# An antibody Fv against an Ada DNA repair metal-binding domain

The surface this antibody covered lay mostly on two helices in the C-terminal half of the target, a bacterial Ada DNA repair metal-binding domain-containing protein. Nothing here was made or assayed: the structures and the effects on binding are all computed predictions.

Target sequence: MIQHSEIERLALYSKLKNAEILFAGNQKLRIYGRLNCTSGKRMLKKNRVFFRNEAEALALQYRPCGHCMKSAYLKWKNATT

Starting Fv: VH: QVQLVQSGAEVKKPGSSVKVSCKASGYTFAKHNMHWVRQAPGQGLEWMGWINAAMDAPQYNEKFKGRVTITADKSTSTAYMELSSLRSEDTAVYYCARQSRFINYWGQGTTVTVSS VL: DIQMTQSPSSLSASVGDRVTITCKASQNIGNLLAWYQQKPGKAPKSLISSATTLQSGVPSRFSGSGSGTDFTLTISSLQPEDFATYFCQQSNYVPFTFGQGTKVEIK

Predicted starting complex, target first:
Amino acid sequence: MIQHSEIERLALYSKLKNAEILFAGNQKLRIYGRLNCTSGKRMLKKNRVFFRNEAEALALQYRPCGHCMKSAYLKWKNATT
Amino acid sequence: QVQLVQSGAEVKKPGSSVKVSCKASGYTFAKHNMHWVRQAPGQGLEWMGWINAAMDAPQYNEKFKGRVTITADKSTSTAYMELSSLRSEDTAVYYCARQSRFINYWGQGTTVTVSS
Amino acid sequence: DIQMTQSPSSLSASVGDRVTITCKASQNIGNLLAWYQQKPGKAPKSLISSATTLQSGVPSRFSGSGSGTDFTLTISSLQPEDFATYFCQQSNYVPFTFGQGTKVEIK
């Protein structure tokens, strides 16, 4: 997991270009989603984190975003309610 | 009050399988990952794998490649670890452990003895 | 796999001593390191998460420090109930490996 506030801009760009980061998350809400999620773009930089893959987000107990990962979110919601 | 209660001790022959259960209570089962960790007599702790119960998404230590299966039954709040093709070096105490941000509650342990 | 190397493997100390245990990761793990205490015949108990965060109910004489590859658990004034084996664990890369343990014994 990489905090957006702690990574240099060129290093982040390199990781995104090389597909070393595939997901983003909100560390306050503990929600992860796709990099292109419009809801995720409005998040404060201090709350934004990046994941190498979905397994890393799940290991840190983030849940799927209800907007950009609706099917995965519904699976999570049905299991936890 | 979080509790993890494991199934009882087992004695197994080489080549057989064992399935250890871990019944969770006191929290929403699917909201927390469950880990499996073993400890051979006089040895350290060894991470076997974990499962995200909500997403039915396990990950395994490659050391156990194809011999370990970790499952969860959300309706009974019970996690399972099955280890197949047992060897004498699989003799250990097997623990389930609940994760919040990190592991914070442990089951009592299940002793598995593999002997001919 | 990330190797977690603890030092020392064992130590003898007296009540009231300051005890320092180190844990070295073979790769940078950020702050994704936990410390556990285990007494004979019992399950491990969680002491510290995220390298420095003391767990609820753990006495303040326990502290953790470090980031990256080098981590330290400190017991500022050893008490009789602190004689146990201590393990570090990294949780940045699967498999989530433990250190080999440090046994703290009465002198």

One target helix presented Leu58 and Ala59 and ran into a loop carrying Gln61 and Pro64. The other presented Ala72, Lys75, Trp76, Ala79 and Thr80, while the target's Arg30 and Arg52 offered additional contacts. Antibody residues are marked heavy or light and are numbered sequentially along each chain. Each variant was compared with the current lead, the best design up to that point.

## 1. Heavy Q99N

Heavy Gln99, in CDR-H3, hydrogen-bonded to the backbone of target Ala59, packed against target Gln61 and bonded to that glutamine through its own backbone. Shortening it to asparagine was predicted to be deleterious, and the starting design remained the current lead.

Only the main-chain bond to Gln61 survived. Asparagine has the same amide on a stalk one methylene shorter, which probably left it out of reach of Ala59.

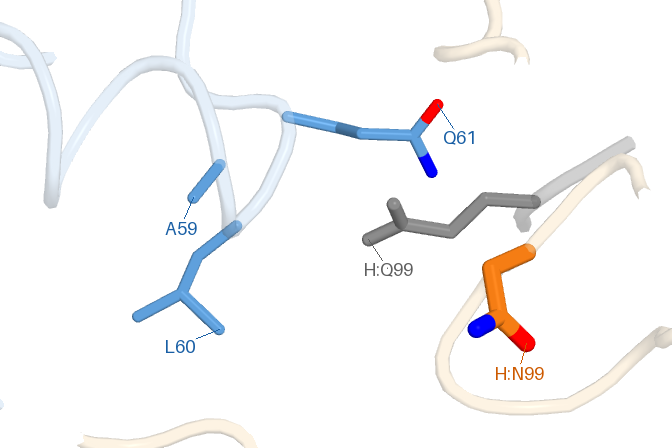
Heavy Q99N beside target Ala59, Leu60 and Gln61, with the old side chain in gray, the new one in orange and the target's residues in blue. The close-ups each come from a single predicted structure, whose polar contacts are dashed; the text goes by what most predictions agree on, which may be fewer bonds.

## 2. Heavy N52Q

In CDR-H2, heavy Asn52 rested against target Leu58. The swap to glutamine was predicted to be strongly harmful.

The complex could no longer be modelled with confidence, so there were no reliable new contacts to inspect. One plausible reading is that the space beside Leu58 could not take a longer side chain.

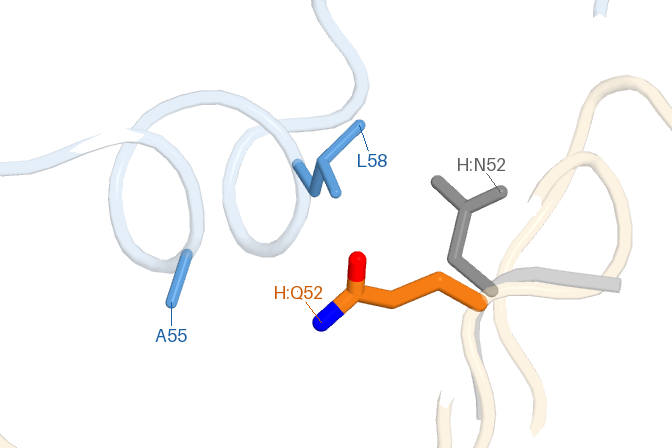
Heavy N52Q, overlaid on the current lead's pose, with target Ala55 and Leu58.

## 3. Heavy T28V

Heavy Thr28, in CDR-H1, only grazed target Thr80. Valine, nearly the same shape but with a methyl in place of the hydroxyl, was predicted to be neutral, and the swap was not kept.

The valine did settle against Thr80. A small contact at the rim of an interface buries little surface, which may be why it made no difference.

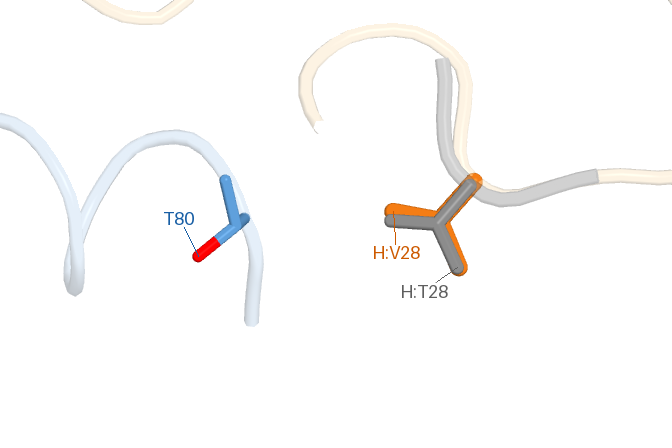
Heavy T28V next to target Thr80.

## 4. Heavy N33Q

Heavy Asn33, in CDR-H1, hydrogen-bonded to the backbone of target Leu58 and Ala59. It also lay against target Gln61 and bonded to it through its own main chain. Lengthening it to glutamine was predicted to be severely deleterious.

No dependable binding arrangement emerged. The end of a helix typically exposes backbone carbonyls that welcome a well-placed donor, and the extra methylene probably carried the amide past them.

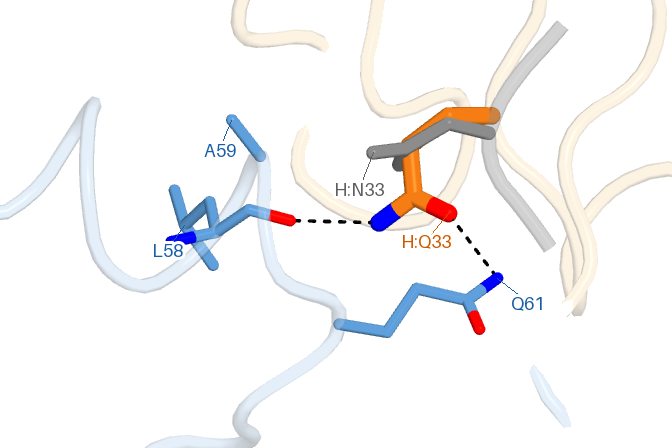
Heavy N33Q with target Leu58, Ala59 and Gln61.

## 5. Heavy N33E

The same heavy Asn33, with its bonds to the target backbone at Leu58 and Ala59, was next exchanged for glutamate. This swap was predicted to be very harmful.

Again the antibody could not be placed reliably. A carboxylate cannot donate hydrogen bonds to carbonyls, but since uncharged glutamine also fared badly, the added length may have been damaging enough.

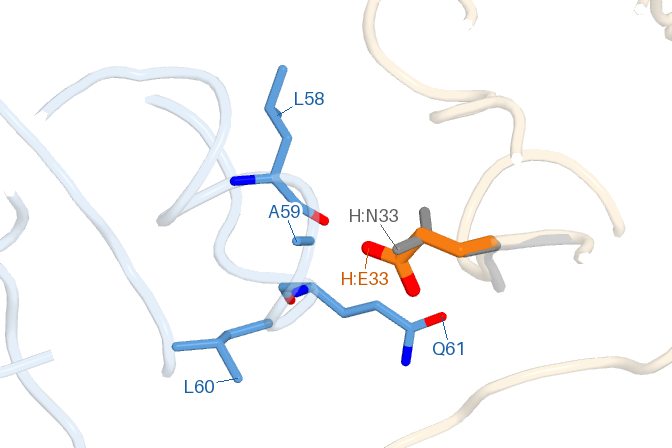
Heavy N33E, superimposed on the current lead's pose, with target Leu58, Ala59, Leu60 and Gln61.

## 6. Heavy M55E

Heavy Met55, in CDR-H2, nestled among target Leu58, Pro64, Ala72, Lys75 and Trp76, and its backbone hydrogen-bonded to Lys75. Putting glutamate there was predicted to be highly deleterious.

The model gave no trustworthy complex. Although a lysine was close by, this pocket between the helices was mostly nonpolar. Stripping water from a carboxylate to bury it there probably cost more than any charge pairing could repay.

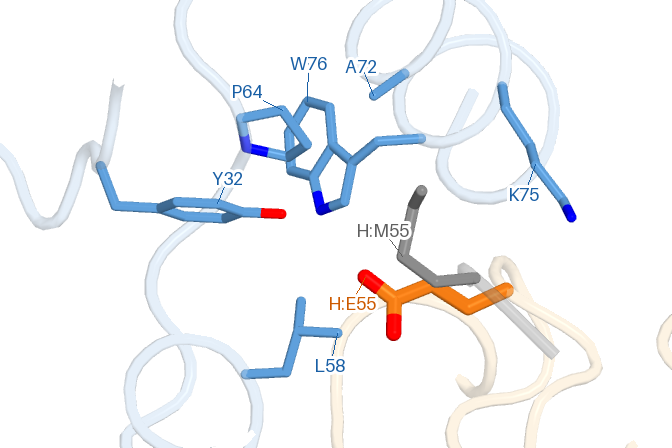
Heavy M55E, laid onto the current lead's pose, with target Tyr32, Leu58, Pro64, Ala72, Lys75 and Trp76.

## 7. Heavy N52S

This variant returned to heavy Asn52, which leaned on target Leu58, and made it a serine. The change was predicted to be harmless, though no improvement, so the current lead stood.

Serine made no lasting contact with the target. Bonds around target Gln61 rearranged: it gained hydrogen bonds from the heavy Lys31 backbone and the heavy Asn33 side chain, and lost the one from the heavy Ser100 backbone. Taken with the glutamine result, this suggested that staying small mattered more at heavy position 52 than touching Leu58.

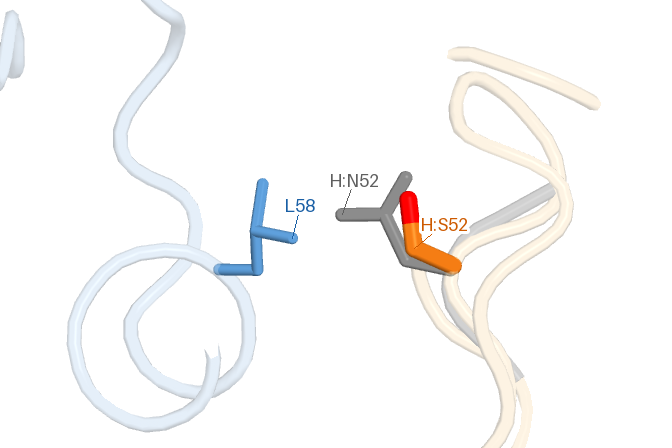
Heavy N52S beside target Leu58.

## 8. Heavy A54P

Heavy Ala54, in CDR-H2, sat against target Trp76. Proline in its place was predicted to be strongly deleterious.

The resulting complex was too uncertain to interpret. Proline restricts the backbone and removes its NH, so it may have distorted the turn that carried heavy Met55, or simply crowded the tryptophan.

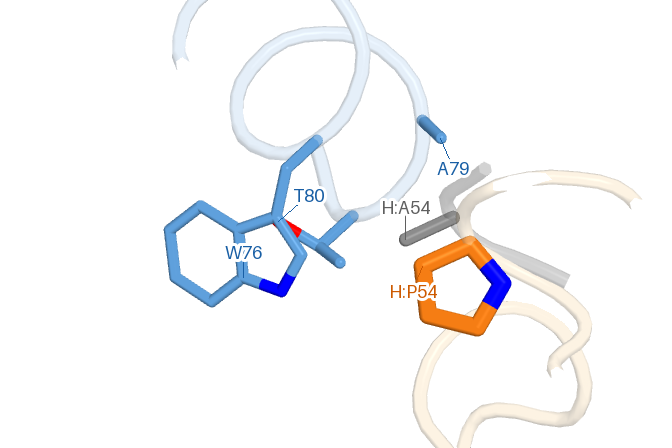
Heavy A54P with target Trp76, Ala79 and Thr80.

## 9. Heavy Q99E

Heavy Gln99, which bonded to the target Ala59 backbone and lay along target Gln61, became glutamate, a residue of almost identical shape. The swap was predicted to be extremely harmful.

No convincing docked structure remained. With the length unchanged, the likely cause was chemical: an amide able to donate to a backbone carbonyl had become a negative group that would repel it.

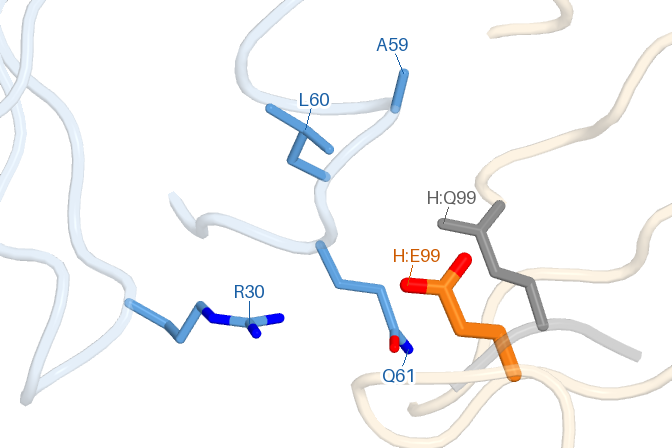
Heavy Q99E with target Arg30, Ala59, Leu60 and Gln61.

## 10. Heavy Q99L

Leucine was then tried in place of heavy Gln99 and its polar contacts with target Ala59 and Gln61. The effect was predicted to be severely deleterious.

The leucine hardly reached Gln61, and the antibody shifted on the target. The heavy Ser100 backbone lost its bond to Gln61, while light Asn92 and Tyr93 both let go of target Arg52. All the swaps at heavy position 99 thus pointed to a need for a hydrogen-bond donor with glutamine's reach.

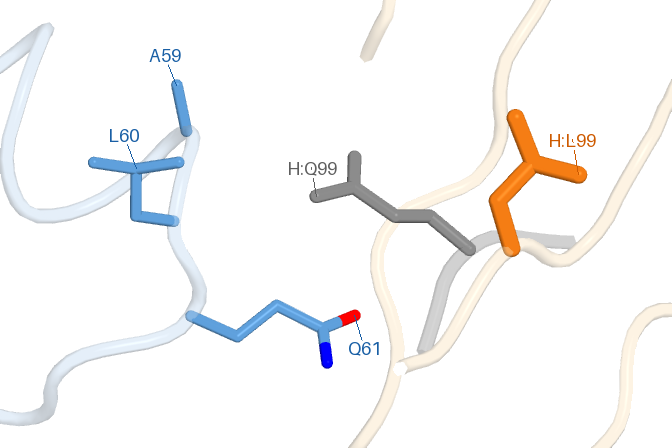
Heavy Q99L with target Ala59, Leu60 and Gln61.

## 11. Light P95I

Light Pro95, in CDR-L3, had no persistent contact with the target. Its replacement by isoleucine was predicted to be beneficial, and this variant became the current lead.

The isoleucine made no steady contact either, and the changes appeared elsewhere. Light Val94 now packed against target Ala55 and Glu56, heavy Asp56 formed a salt bridge with target Lys75, and the light Asn92 backbone lost its bond to target Arg52. Removing the proline may have let CDR-L3 reshape and lay its valine on the helix, although the contacts alone did not establish the cause.

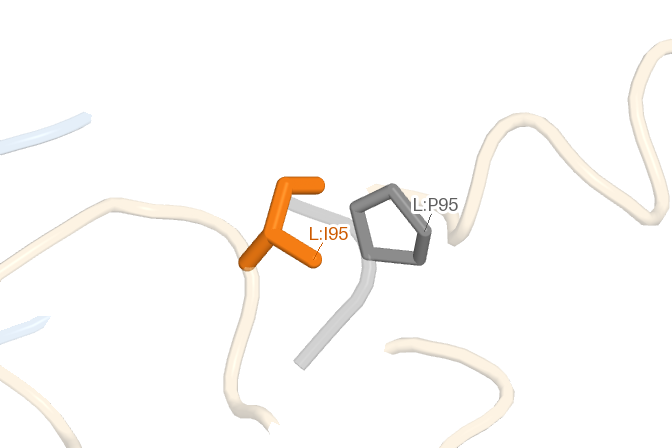
Light P95I, with no target residue near enough to be drawn.

## 12. Heavy S100K

In the current lead, now carrying light P95I, heavy Ser100 of CDR-H3 hydrogen-bonded to target Gln61 through its backbone. Lysine here was predicted to be neutral and was not carried forward.

The bond persisted. Because it came from the main chain, even a long, positive side chain could apparently be accommodated without disturbing it.

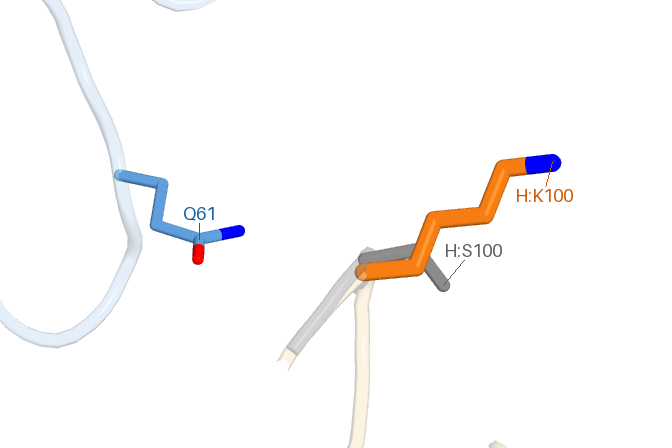
Heavy S100K beside target Gln61.

## 13. Heavy R101K

Heavy Arg101, in CDR-H3, packed against target Arg30, bringing like charges close together. Exchanging it for lysine was predicted to be harmless but no better, leaving the current lead in place.

The lysine had no stable contact with the target. Lost packing and eased repulsion may have cancelled, or the arginine pairing may have contributed little to begin with.

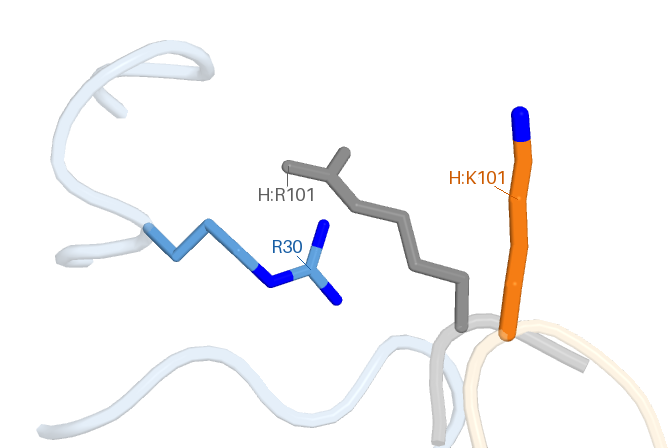
Heavy R101K with target Arg30.

## 14. Heavy S100D

Heavy Ser100, linked to target Gln61 only by its main chain, was changed to aspartate. This swap was predicted to be neutral, and the serine stayed.

The backbone bond was again intact. With both charges tolerated, the side chain at this position seemed to play little part in recognition.

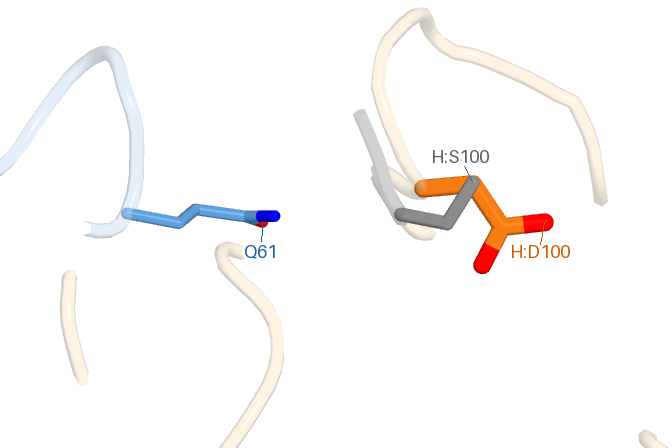
Heavy S100D beside target Gln61.

## 15. Light Y93G

Light Tyr93, in CDR-L3, lay against target Arg52. Removing its whole side chain with a swap to glycine was predicted to be helpful, and the variant took over as the current lead.

The Arg52 contact disappeared, and the glycine only brushed target Glu56 and Ala59, so direct contacts did not explain the gain. Less bulk or a more flexible backbone may have helped the loop sit against the helix. The swap was tried only with light P95I already present.

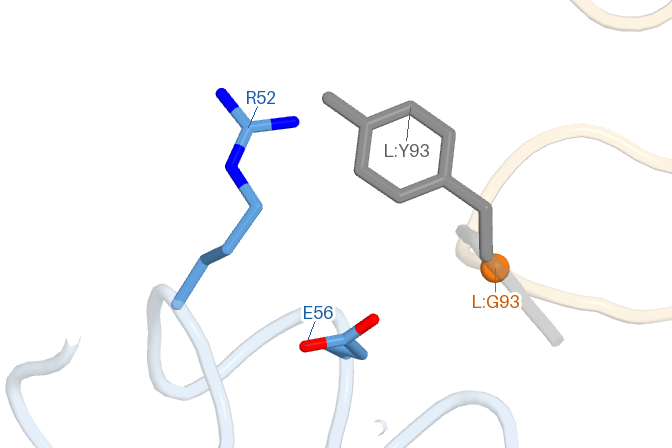
Light Y93G with target Arg52 and Glu56.

## The best design and what the target wants

The best design carried light Y93G/P95I and an unchanged heavy chain. It was predicted to bind far better than the starting Fv, and its interface was modelled with confidence.

Final Fv: VH: QVQLVQSGAEVKKPGSSVKVSCKASGYTFAKHNMHWVRQAPGQGLEWMGWINAAMDAPQYNEKFKGRVTITADKSTSTAYMELSSLRSEDTAVYYCARQSRFINYWGQGTTVTVSS VL: DIQMTQSPSSLSASVGDRVTITCKASQNIGNLLAWYQQKPGKAPKSLISSATTLQSGVPSRFSGSGSGTDFTLTISSLQPEDFATYFCQQSNGVIFTFGQGTKVEIK

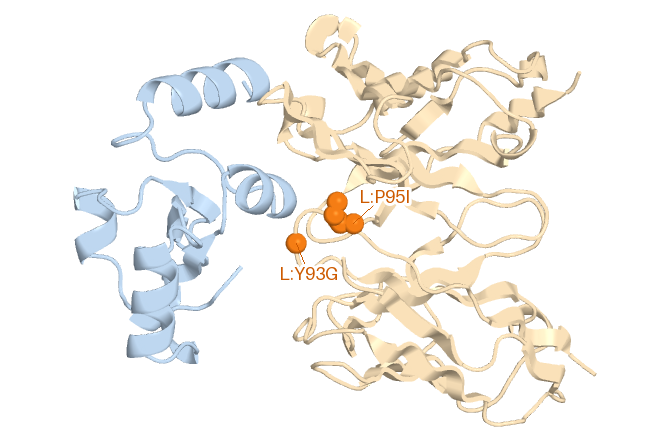
The whole final complex, with the target in pale blue, the antibody in pale orange and the side chains that differ from the start as orange spheres.

The predictions favored a binder that met the target's Leu58 to Gln61 segment with amides of just the right length: asparagine at heavy 33 and glutamine at heavy 99, each bonding to the target backbone and packing on Gln61. They also favored a nonpolar side chain at heavy 55, where methionine lay among target Leu58, Pro64, Ala72 and Trp76. Nearby, they preferred a small residue at heavy 52 and alanine over proline at heavy 54. Heavy Trp50 covered target Leu58 and Ala59 but was never varied.

In the light chain, the preference was for glycine at 93 and isoleucine at 95, flanking a valine that lay on target Ala55 and Glu56, with no apparent need to hold target Arg52. Heavy 28, 100 and 101 tolerated the swaps tried without gaining from them. What the predictions argued against was glutamate at heavy 33, 55 or 99, extra length at heavy 33 or 52, proline at heavy 54, and a shorter or nonpolar side chain at heavy 99.